The target is a plasmid stabilisation system protein from Neisseriaceae.

Target sequence: MNILWSNEAEEGLITILAHVADFAGVASAEKYLNEFERLIQLAAANPHMGKAGLIPNTRELFPIRGKYRIVYEIQDDVLWIVALKSTRQLHGE

Starting nanobody binder, numbered sequentially along the chain: EVQLVESGGGLVQTGDSLRLSCAASGSTSLILGMAWFRQAPGKQRELVARVNHFGNTEYADFAKVRFTISRDTAKQTVYLQMSSLRPEDTAVYYCAVRDVRGTYWGQGTQVTVSS

Computed backbone of the complex, before any changes:
């Protein structure tokens, strides 16, 4: 199954990896990227493994001990990554 | 820390093609995106095309039909294939690389398209 990333999800990934590199170094950011990719590939092979999302037809993955949320949906045999966000900073000002 | 080596610019005729390349080297393999920008005399620098870590591309409207961005991940090199060149494409073309710590810029390569 092909995987495509929305612009919002791509920017979320970049923001997260920049923050991880800042506080824990580039090697840690690479480990986080690898884990995100591993879990998304598993979902592409097993589309229903994610938790049913609040929005109809979406599912959610919670990598890194639940510190992040990946929102995806299946459309036309494509796994669409809709959003990737930190779960800690849900109420920014 | 990340060093960029641009090549492929020069003087060409209207209608010609040109291939720019930019090789990234240095301290990290975690490159998240690569891009080409251009700046014509008296104008602001503008995006031409970009490609991210996953291979997704974005093009400026003027570039969509005539230019193609591609990358070689093994060499950490980005290319810009420019076709059907016009005098308004005359500019300094800059390579840009984004990693997790910031954006790095090349020194630019001149492209001049004569009538």
């Amino acid at each position: 199954m092909n995987i495509l990333w929305s612009n919002e999800a791509e920017e979320g990934l970049i923001t997260i990896l920049a923050h991880v590199a800042d506080f824990a170094g580039v090697a840690s950011a690479e480990k986080y990227l690898n884990e995100f990719e591993r879990l998304i590939q598993l979902a592409a092979a097993n589309p229903h493994m994610g938790k049913a999302g609040l929005i109809p037809n979406t599912r959610e993955l919670f990598p890194i001990r639940g510190k992040y949320r990946i929102v995806y949906e299946i459309q036309d045999d494509v796994l669409w990554i809709v959003a990737l966000k930190s779960t800690r900073q849900l109420h920014g000002e | 820390e990340v060093q960029l080596v641009e090549s492929g610019g020069g003087l060409v005729q209207t209608g010609d093609s040109l291939r720019l390349s930019c090789a990234a080297s240095g301290s990290t393999s975690l490159i998240l995106g690569m891009a080409w920008f251009r700046q014509a005399p008296g104008k602001q620098r503008e995006l031409v095309a970009r490609v991210n870590h996953f291979g997704n591309t974005e093009y400026a409207d003027f570039a969509k039909v005539r230019f193609t961005i591609s990358r070689d991940t093994a060499k950490q090199t980005v290319y810009l294939q420019m076709s059907s060149l016009r005098p308004e494409d005359t500019a300094v073309y800059y390579c840009a690389v984004r990693d997790v710590r910031g954006t790095y810029w090349g020194q630019g390569t001149q492209v001049t398209v004569s009538s």

Every structure and outcome here comes from computation, and none from a binding measurement.

## Step 1: Phe54 to Leu

Problem: The starting design is our first template. In its CDR2 loop, Phe54 rests against target Trp5, Leu13 and Glu37. Does changing it to Leu weaken or strengthen the predicted grip?

Solution: It weakens it, so the template stays. The variant cannot be placed on the target with confidence. Leucine is hydrophobic too, but may be a poor substitute for a flat ring.

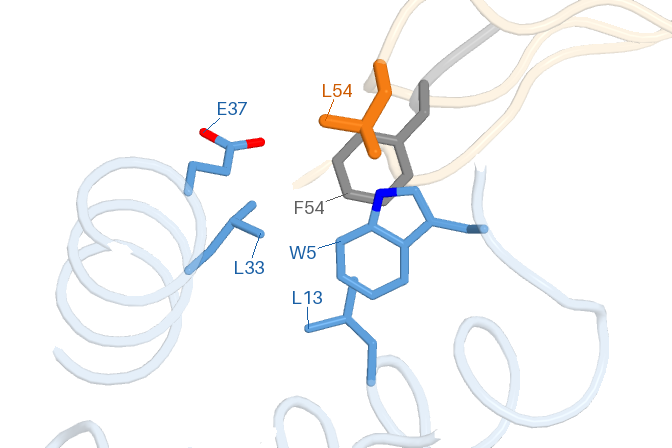
Phe54 to Leu, with the old side chain gray, the new one orange, and target Trp5, Leu13, Leu33 and Glu37 blue. Each close-up shows one of several predicted models, with close polar atoms joined by dashes; the text counts only contacts that most of the models share.

## Step 2: Asn52 to Tyr

Problem: Binder Asn52, also in CDR2, touches and hydrogen-bonds to target Glu10. Would Asn52 to Tyr disrupt binding?

Solution: No, it enhances predicted binding, and Tyr52 joins the template. It lies along a target helix, across Asn7, Glu10, Glu11 and Ile14, and hydrogen-bonds to Glu11. Binder Phe54 gains packing and a backbone hydrogen bond with target Glu10, and binder Asn56 bonds to target Asn7, though binder His53 leaves target Leu33. Broader coverage of the helix probably explains the gain.

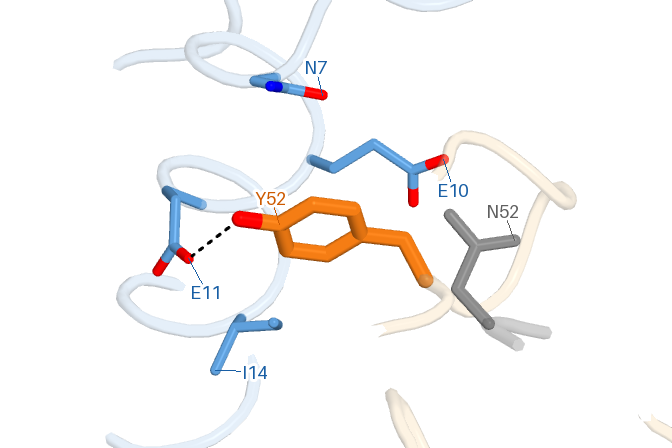
Asn52 to Tyr, beside target Asn7, Glu10, Glu11 and Ile14.

## Step 3: Tyr52 to Val

Problem: Binder Tyr52 now reaches from target Asn7 to Ile14. Would the Tyr52 to Val variant hurt the grip?

Solution: Yes, binding is predicted to weaken, and we keep Tyr52. No reliable bound arrangement emerges. Short, branched valine presumably cannot cover the same stretch of helix.

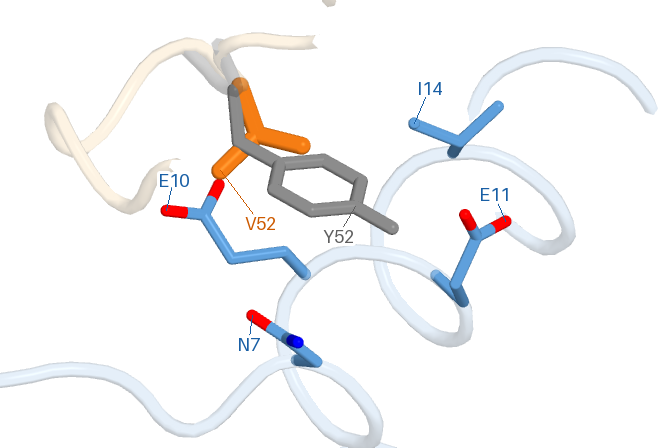
Tyr52 to Val, laid onto the earlier design's pose, with target Asn7, Glu10, Glu11 and Ile14.

## Step 4: Asn56 to Arg

Problem: Binder Asn56, in CDR2, hydrogen-bonds to target Asn7. Can Asn56 to Arg be regarded as beneficial?

Solution: No, it is predicted to be highly detrimental, so Asn56 stays. The modelled complex is too uncertain to read contacts from. Perhaps a long, charged side chain does not fit where a small amide makes a close bond.

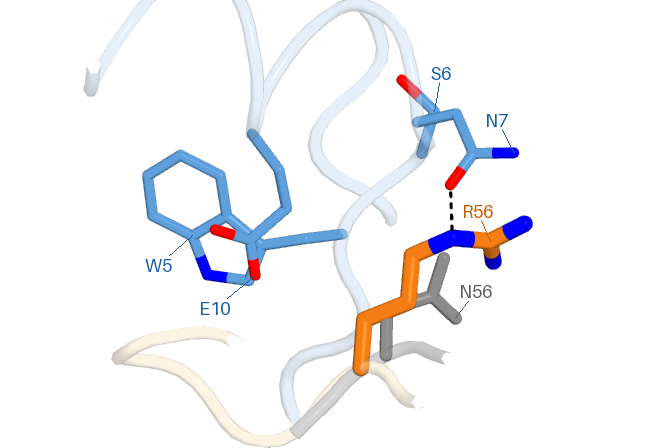
Asn56 to Arg, near target Trp5, Ser6, Asn7 and Glu10.

## Step 5: Leu32 to Thr

Problem: In the binder's CDR1, Leu32 leans on target Ile14 and Leu17. Does Leu32 to Thr loosen or tighten the grip?

Solution: It loosens the predicted grip, and the template stands. Thr32 reaches Ile14 but not Leu17. Binder Ser29 and Tyr52 also lose packing with target Val26 and Asn7, respectively. New CDR2 hydrogen bonds to target Glu10 and the Trp5 backbone apparently cannot make up for a shorter, more polar residue on this hydrophobic patch.

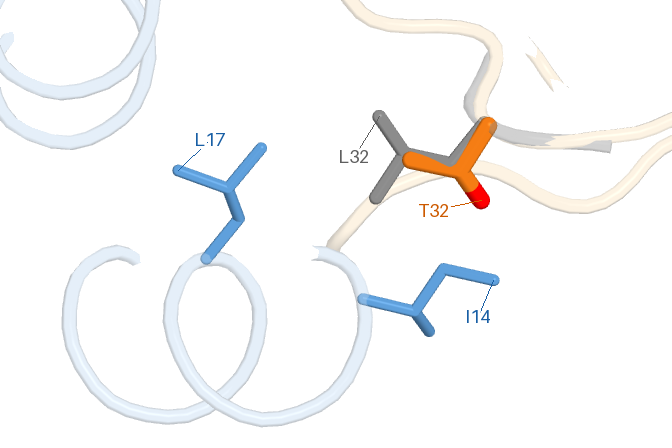
Leu32 to Thr, facing target Ile14 and Leu17.

## Step 6: Tyr52 to Phe

Problem: Binder Tyr52 both covers the helix and hydrogen-bonds to target Glu11. Would Tyr52 to Phe, which removes the hydroxyl, disrupt binding?

Solution: No, predicted binding looks about the same, and the template retains Tyr52. Phe52 still lies against target Glu10, Glu11 and Ile14, without the Glu11 bond or the Asn7 contact. The backbones of binder His53 and Asn56 gain bonds to Glu10. The ring seems to matter more than the hydroxyl.

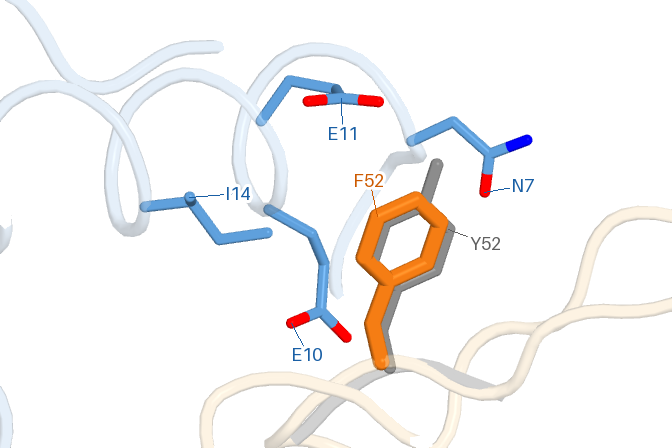
Tyr52 to Phe, with target Asn7, Glu10, Glu11 and Ile14.

## Step 7: Arg98 to Gly

Problem: In the binder's CDR3, Arg98 forms a salt bridge with target Glu11 and touches Ile14. Can Arg98 to Gly be counted as helpful?

Solution: No, predicted binding suffers greatly, and Arg98 remains. The variant finds no convincing position on the target. Glycine removes both charge and packing and may make the loop floppier, so we cannot say which effect matters most.

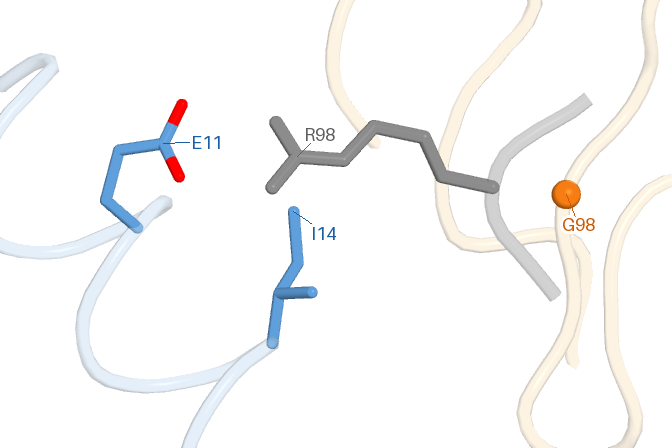
Arg98 to Gly, opposite target Glu11 and Ile14.

## Step 8: Tyr52 to Gly

Problem: Binder Tyr52 covers target Asn7, Glu10, Glu11 and Ile14. Does Tyr52 to Gly weaken or strengthen the hold?

Solution: It weakens the computed hold and is set aside. Gly52 only grazes Glu10. Binder Phe54 loses its backbone bond to that glutamate, while binder Asn56 gains a bond to it. The missing ring is the likely cost.

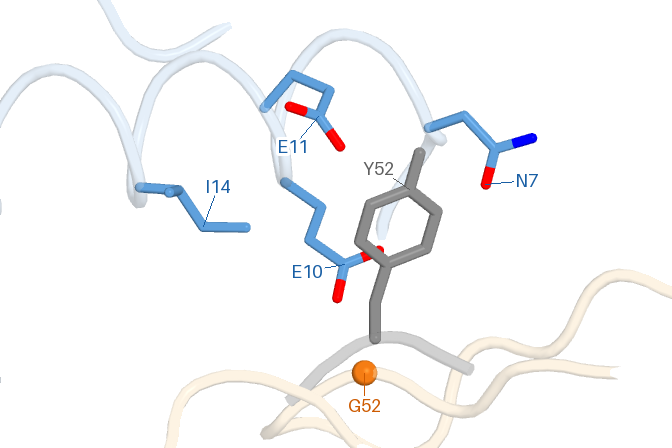
Tyr52 to Gly, alongside target Asn7, Glu10, Glu11 and Ile14.

## Step 9: Phe54 to Trp

Problem: Binder Phe54 sits among target Trp5, Glu10, Leu13, Leu33 and Glu37, with its backbone bonded to Glu10. Would Phe54 to Trp disrupt binding?

Solution: Yes, predicted binding is poorer, and the template is unchanged. There is no trustworthy complex to inspect, but the double ring may be too bulky for this site.

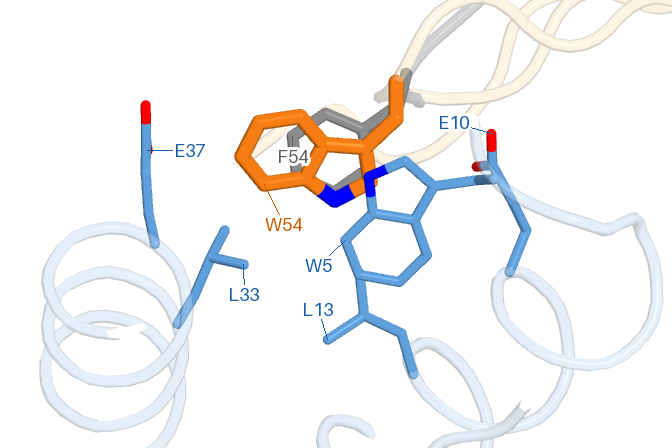
Phe54 to Trp, among target Trp5, Glu10, Leu13, Leu33 and Glu37.

## Step 10: Phe54 to His

Problem: The target residues around binder Phe54 are mixed: Trp5, Leu13 and Leu33 are hydrophobic, while Glu10 and Glu37 are acidic. Would the Phe54 to His variant hurt the grip?

Solution: No, it greatly improves the predicted grip, and His54 enters the template. It gives up the leucines, keeps the backbone bond and the packing with Trp5 and Glu10, and hydrogen-bonds to both glutamates. Binder Asn56 also bonds to the target's Trp5 backbone, and the binder's Thr57 backbone to target Asn7. Histidine probably suits the site because it is still a compact, flat ring but offers nitrogens to the acidic neighbours.

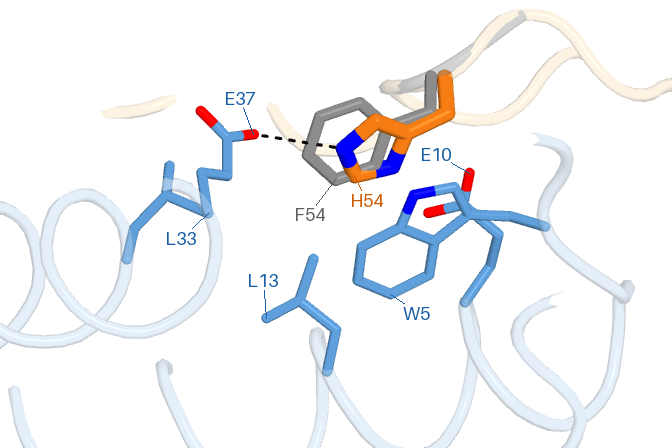
Phe54 to His, among target Trp5, Glu10, Leu13, Leu33 and Glu37.

## Step 11: Tyr52 to Asn

Problem: With His54 in place, binder Tyr52 still spans target Asn7 to Ile14. Can Tyr52 to Asn, a return to the starting residue, be regarded as beneficial?

Solution: No, it is predicted to be very harmful, and Tyr52 stays. The binder's placement becomes uncertain, which suggests that His54 does not replace the need for a ring at position 52.

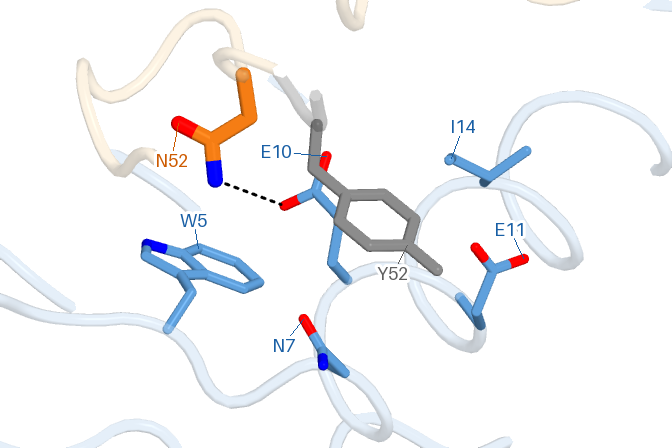
Tyr52 to Asn, near target Trp5, Asn7, Glu10, Glu11 and Ile14.

## Step 12: Tyr52 to Phe

Problem: Binder Tyr52 hydrogen-bonds to target Glu11 in this template too. Does Tyr52 to Phe now weaken or strengthen the grip?

Solution: Neither, the predicted grip is essentially unchanged, and we keep Tyr52. Phe52 touches target Asn7, Glu10, Glu11 and Ile14. Glu11 loses both the hydrogen bond and its salt bridge with binder Arg98, so packing appears to count for more here than those polar links.

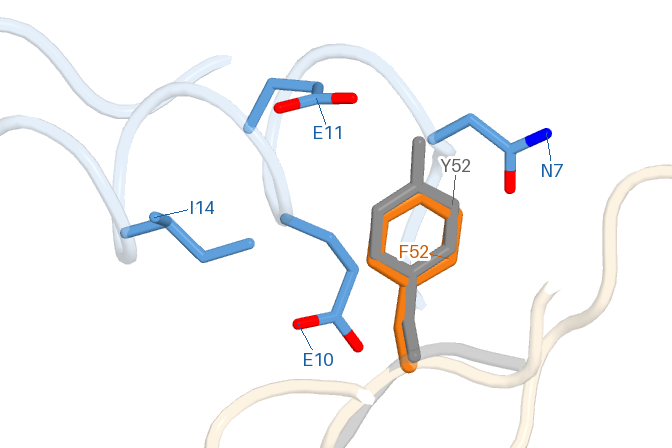
Tyr52 to Phe, beside target Asn7, Glu10, Glu11 and Ile14.

## Step 13: Tyr52 to Asp

Problem: The ring of binder Tyr52 lies over target Glu10, Glu11 and Ile14. Would Tyr52 to Asp disrupt binding?

Solution: Yes, predicted binding is severely disrupted, and the change is dropped. No dependable bound structure results. Aspartate probably suffers both from lacking the ring and from bringing negative charge toward the glutamates.

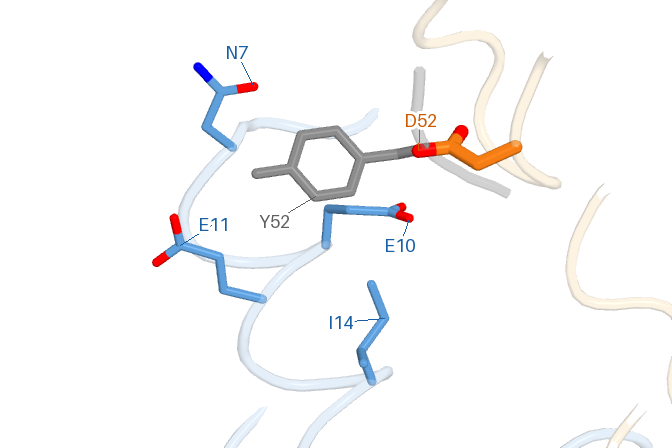
Tyr52 to Asp, with target Asn7, Glu10, Glu11 and Ile14.

## Step 14: His53 to Tyr

Problem: Binder His53, in CDR2, only brushes target Glu10, Leu33 and Glu37. Would the His53 to Tyr variant hurt the grip?

Solution: No, it is predicted to improve it, and Tyr53 joins the template. The larger ring settles against Leu33. That hydrophobic contact plausibly outweighs the loss of binder Leu30's contact with target Glu30 and of binder Thr57's backbone bond to target Asn7.

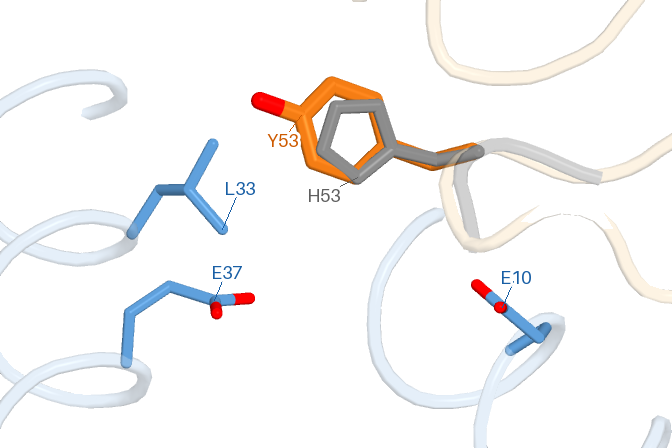
His53 to Tyr, near target Glu10, Leu33 and Glu37.

## Step 15: Leu32 to Glu

Problem: Binder Leu32 still rests on target Ile14 and Leu17. Can Leu32 to Glu be called beneficial for engaging the target?

Solution: No, it is detrimental in the prediction, so Leu32 remains. Glu32 touches only Ile14. Binder Leu30 trades target Leu33 for Glu30, and binder Thr57 regains its bond to target Asn7. As with threonine, Leu17 is lost, suggesting that this patch prefers a sizeable nonpolar partner.

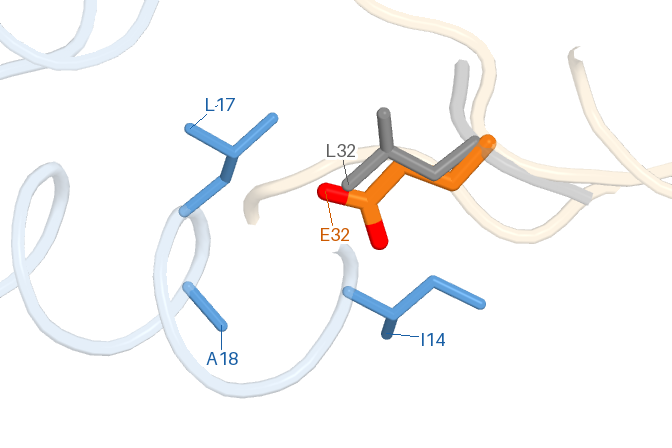
Leu32 to Glu, facing target Ile14, Leu17 and Ala18.

## Step 16: Tyr52 to Ser

Problem: Binder Tyr52 lays its ring on the helix and bonds to target Glu11. Does Tyr52 to Ser, which also carries a hydroxyl, weaken or strengthen the grip?

Solution: It sharply weakens the predicted grip, and the template stands. Ser52 touches and hydrogen-bonds to target Glu10 alone, while binder Asn56 loses its packing there. A hydroxyl apparently cannot stand in for the aromatic surface.

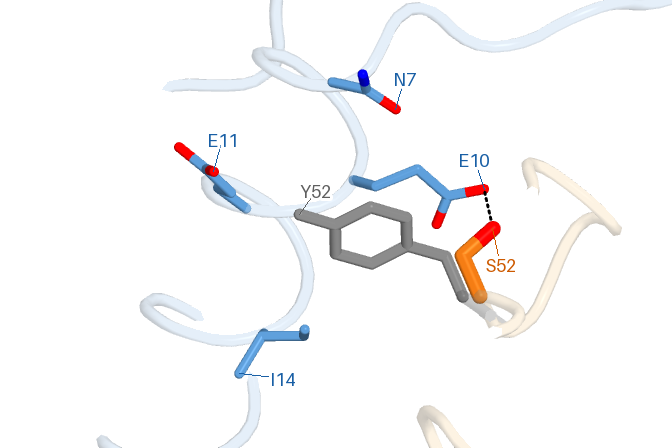
Tyr52 to Ser, alongside target Asn7, Glu10, Glu11 and Ile14.

## Step 17: Tyr52 to Asp

Problem: With Tyr53 next to it, binder Tyr52 still contacts target Asn7, Glu10, Glu11 and Ile14. Would Tyr52 to Asp disrupt binding in this setting?

Solution: Yes, computed binding is far worse, and Tyr52 stays. Asp52 is modelled against the like-charged Glu10, which supports repulsion as part of the cause. Binder Leu32 also leaves target Leu17, binder Asn56 stops packing against Glu10, and binder Arg98 loses its salt bridge.

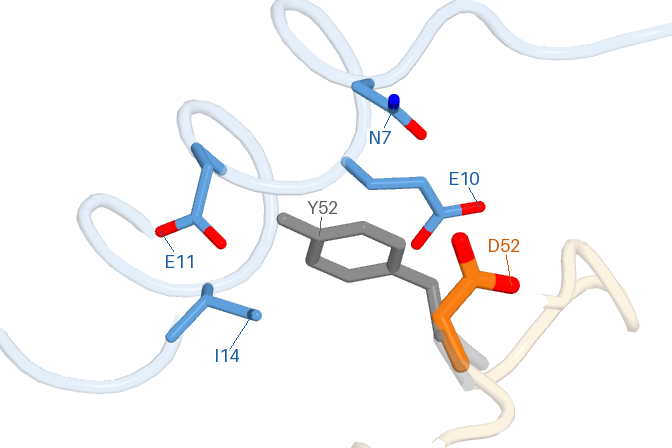
Tyr52 to Asp, beside target Asn7, Glu10, Glu11 and Ile14.

## Step 18: His54 to Asp

Problem: Binder His54 now hydrogen-bonds to target Trp5, Glu10 and Glu37. Would the His54 to Asp variant hurt the grip?

Solution: Yes, binding is expected to be much weaker, so His54 is kept. The variant cannot be positioned reliably. A carboxylate would probably repel the glutamates, and it has no hydrogen to donate to them.

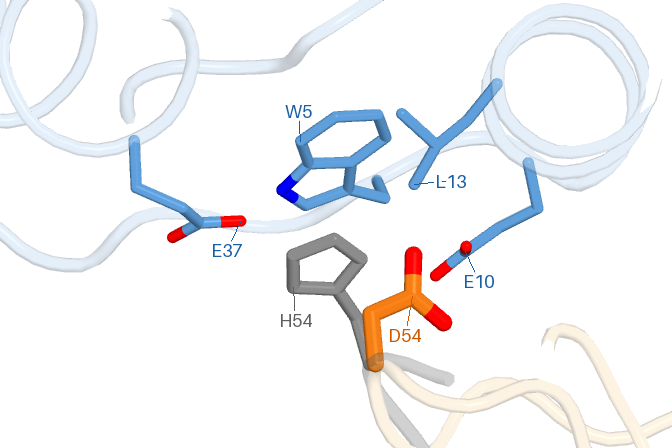
His54 to Asp, laid onto the earlier design's pose, with target Trp5, Glu10, Leu13 and Glu37.

## What the target wants

The best design carries Asn52 to Tyr, His53 to Tyr and Phe54 to His. It is predicted to bind far better than the start, with a confidently modelled interface.

Final sequence: EVQLVESGGGLVQTGDSLRLSCAASGSTSLILGMAWFRQAPGKQRELVARVYYHGNTEYADFAKVRFTISRDTAKQTVYLQMSSLRPEDTAVYYCAVRDVRGTYWGQGTQVTVSS

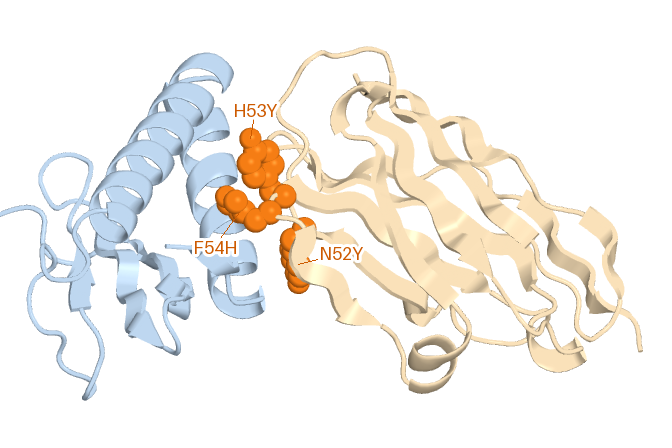
The whole final complex, with the target pale blue, the binder pale orange, and side chains that differ from the start as orange spheres.

The predictions favor a run of rings in the binder's CDR2. Position 52 wants an aromatic side chain across target Glu10, Glu11 and Ile14, with Tyr and Phe about equal. Position 53 does better with Tyr against target Leu33. Position 54 prefers His, a compact ring that hydrogen-bonds to target Trp5, Glu10 and Glu37.

Around this core, they favor keeping the binder's hydrophobic Leu32 on target Ile14 and Leu17, its small polar Asn56 by target Trp5 and Asn7, and its long, positive Arg98 by target Glu11 and Ile14. Binder Leu30 also touches target Leu33, and binder Val100 and Arg101 meet the patch around target Val26, but no step tests these positions.

The predictions argue against small or acidic residues at binder position 52, Leu, Trp or Asp at 54, Thr or Glu at 32, Arg at 56 and Gly at 98. Negative charge facing target Glu10, Glu11 or Glu37 looks especially worth avoiding.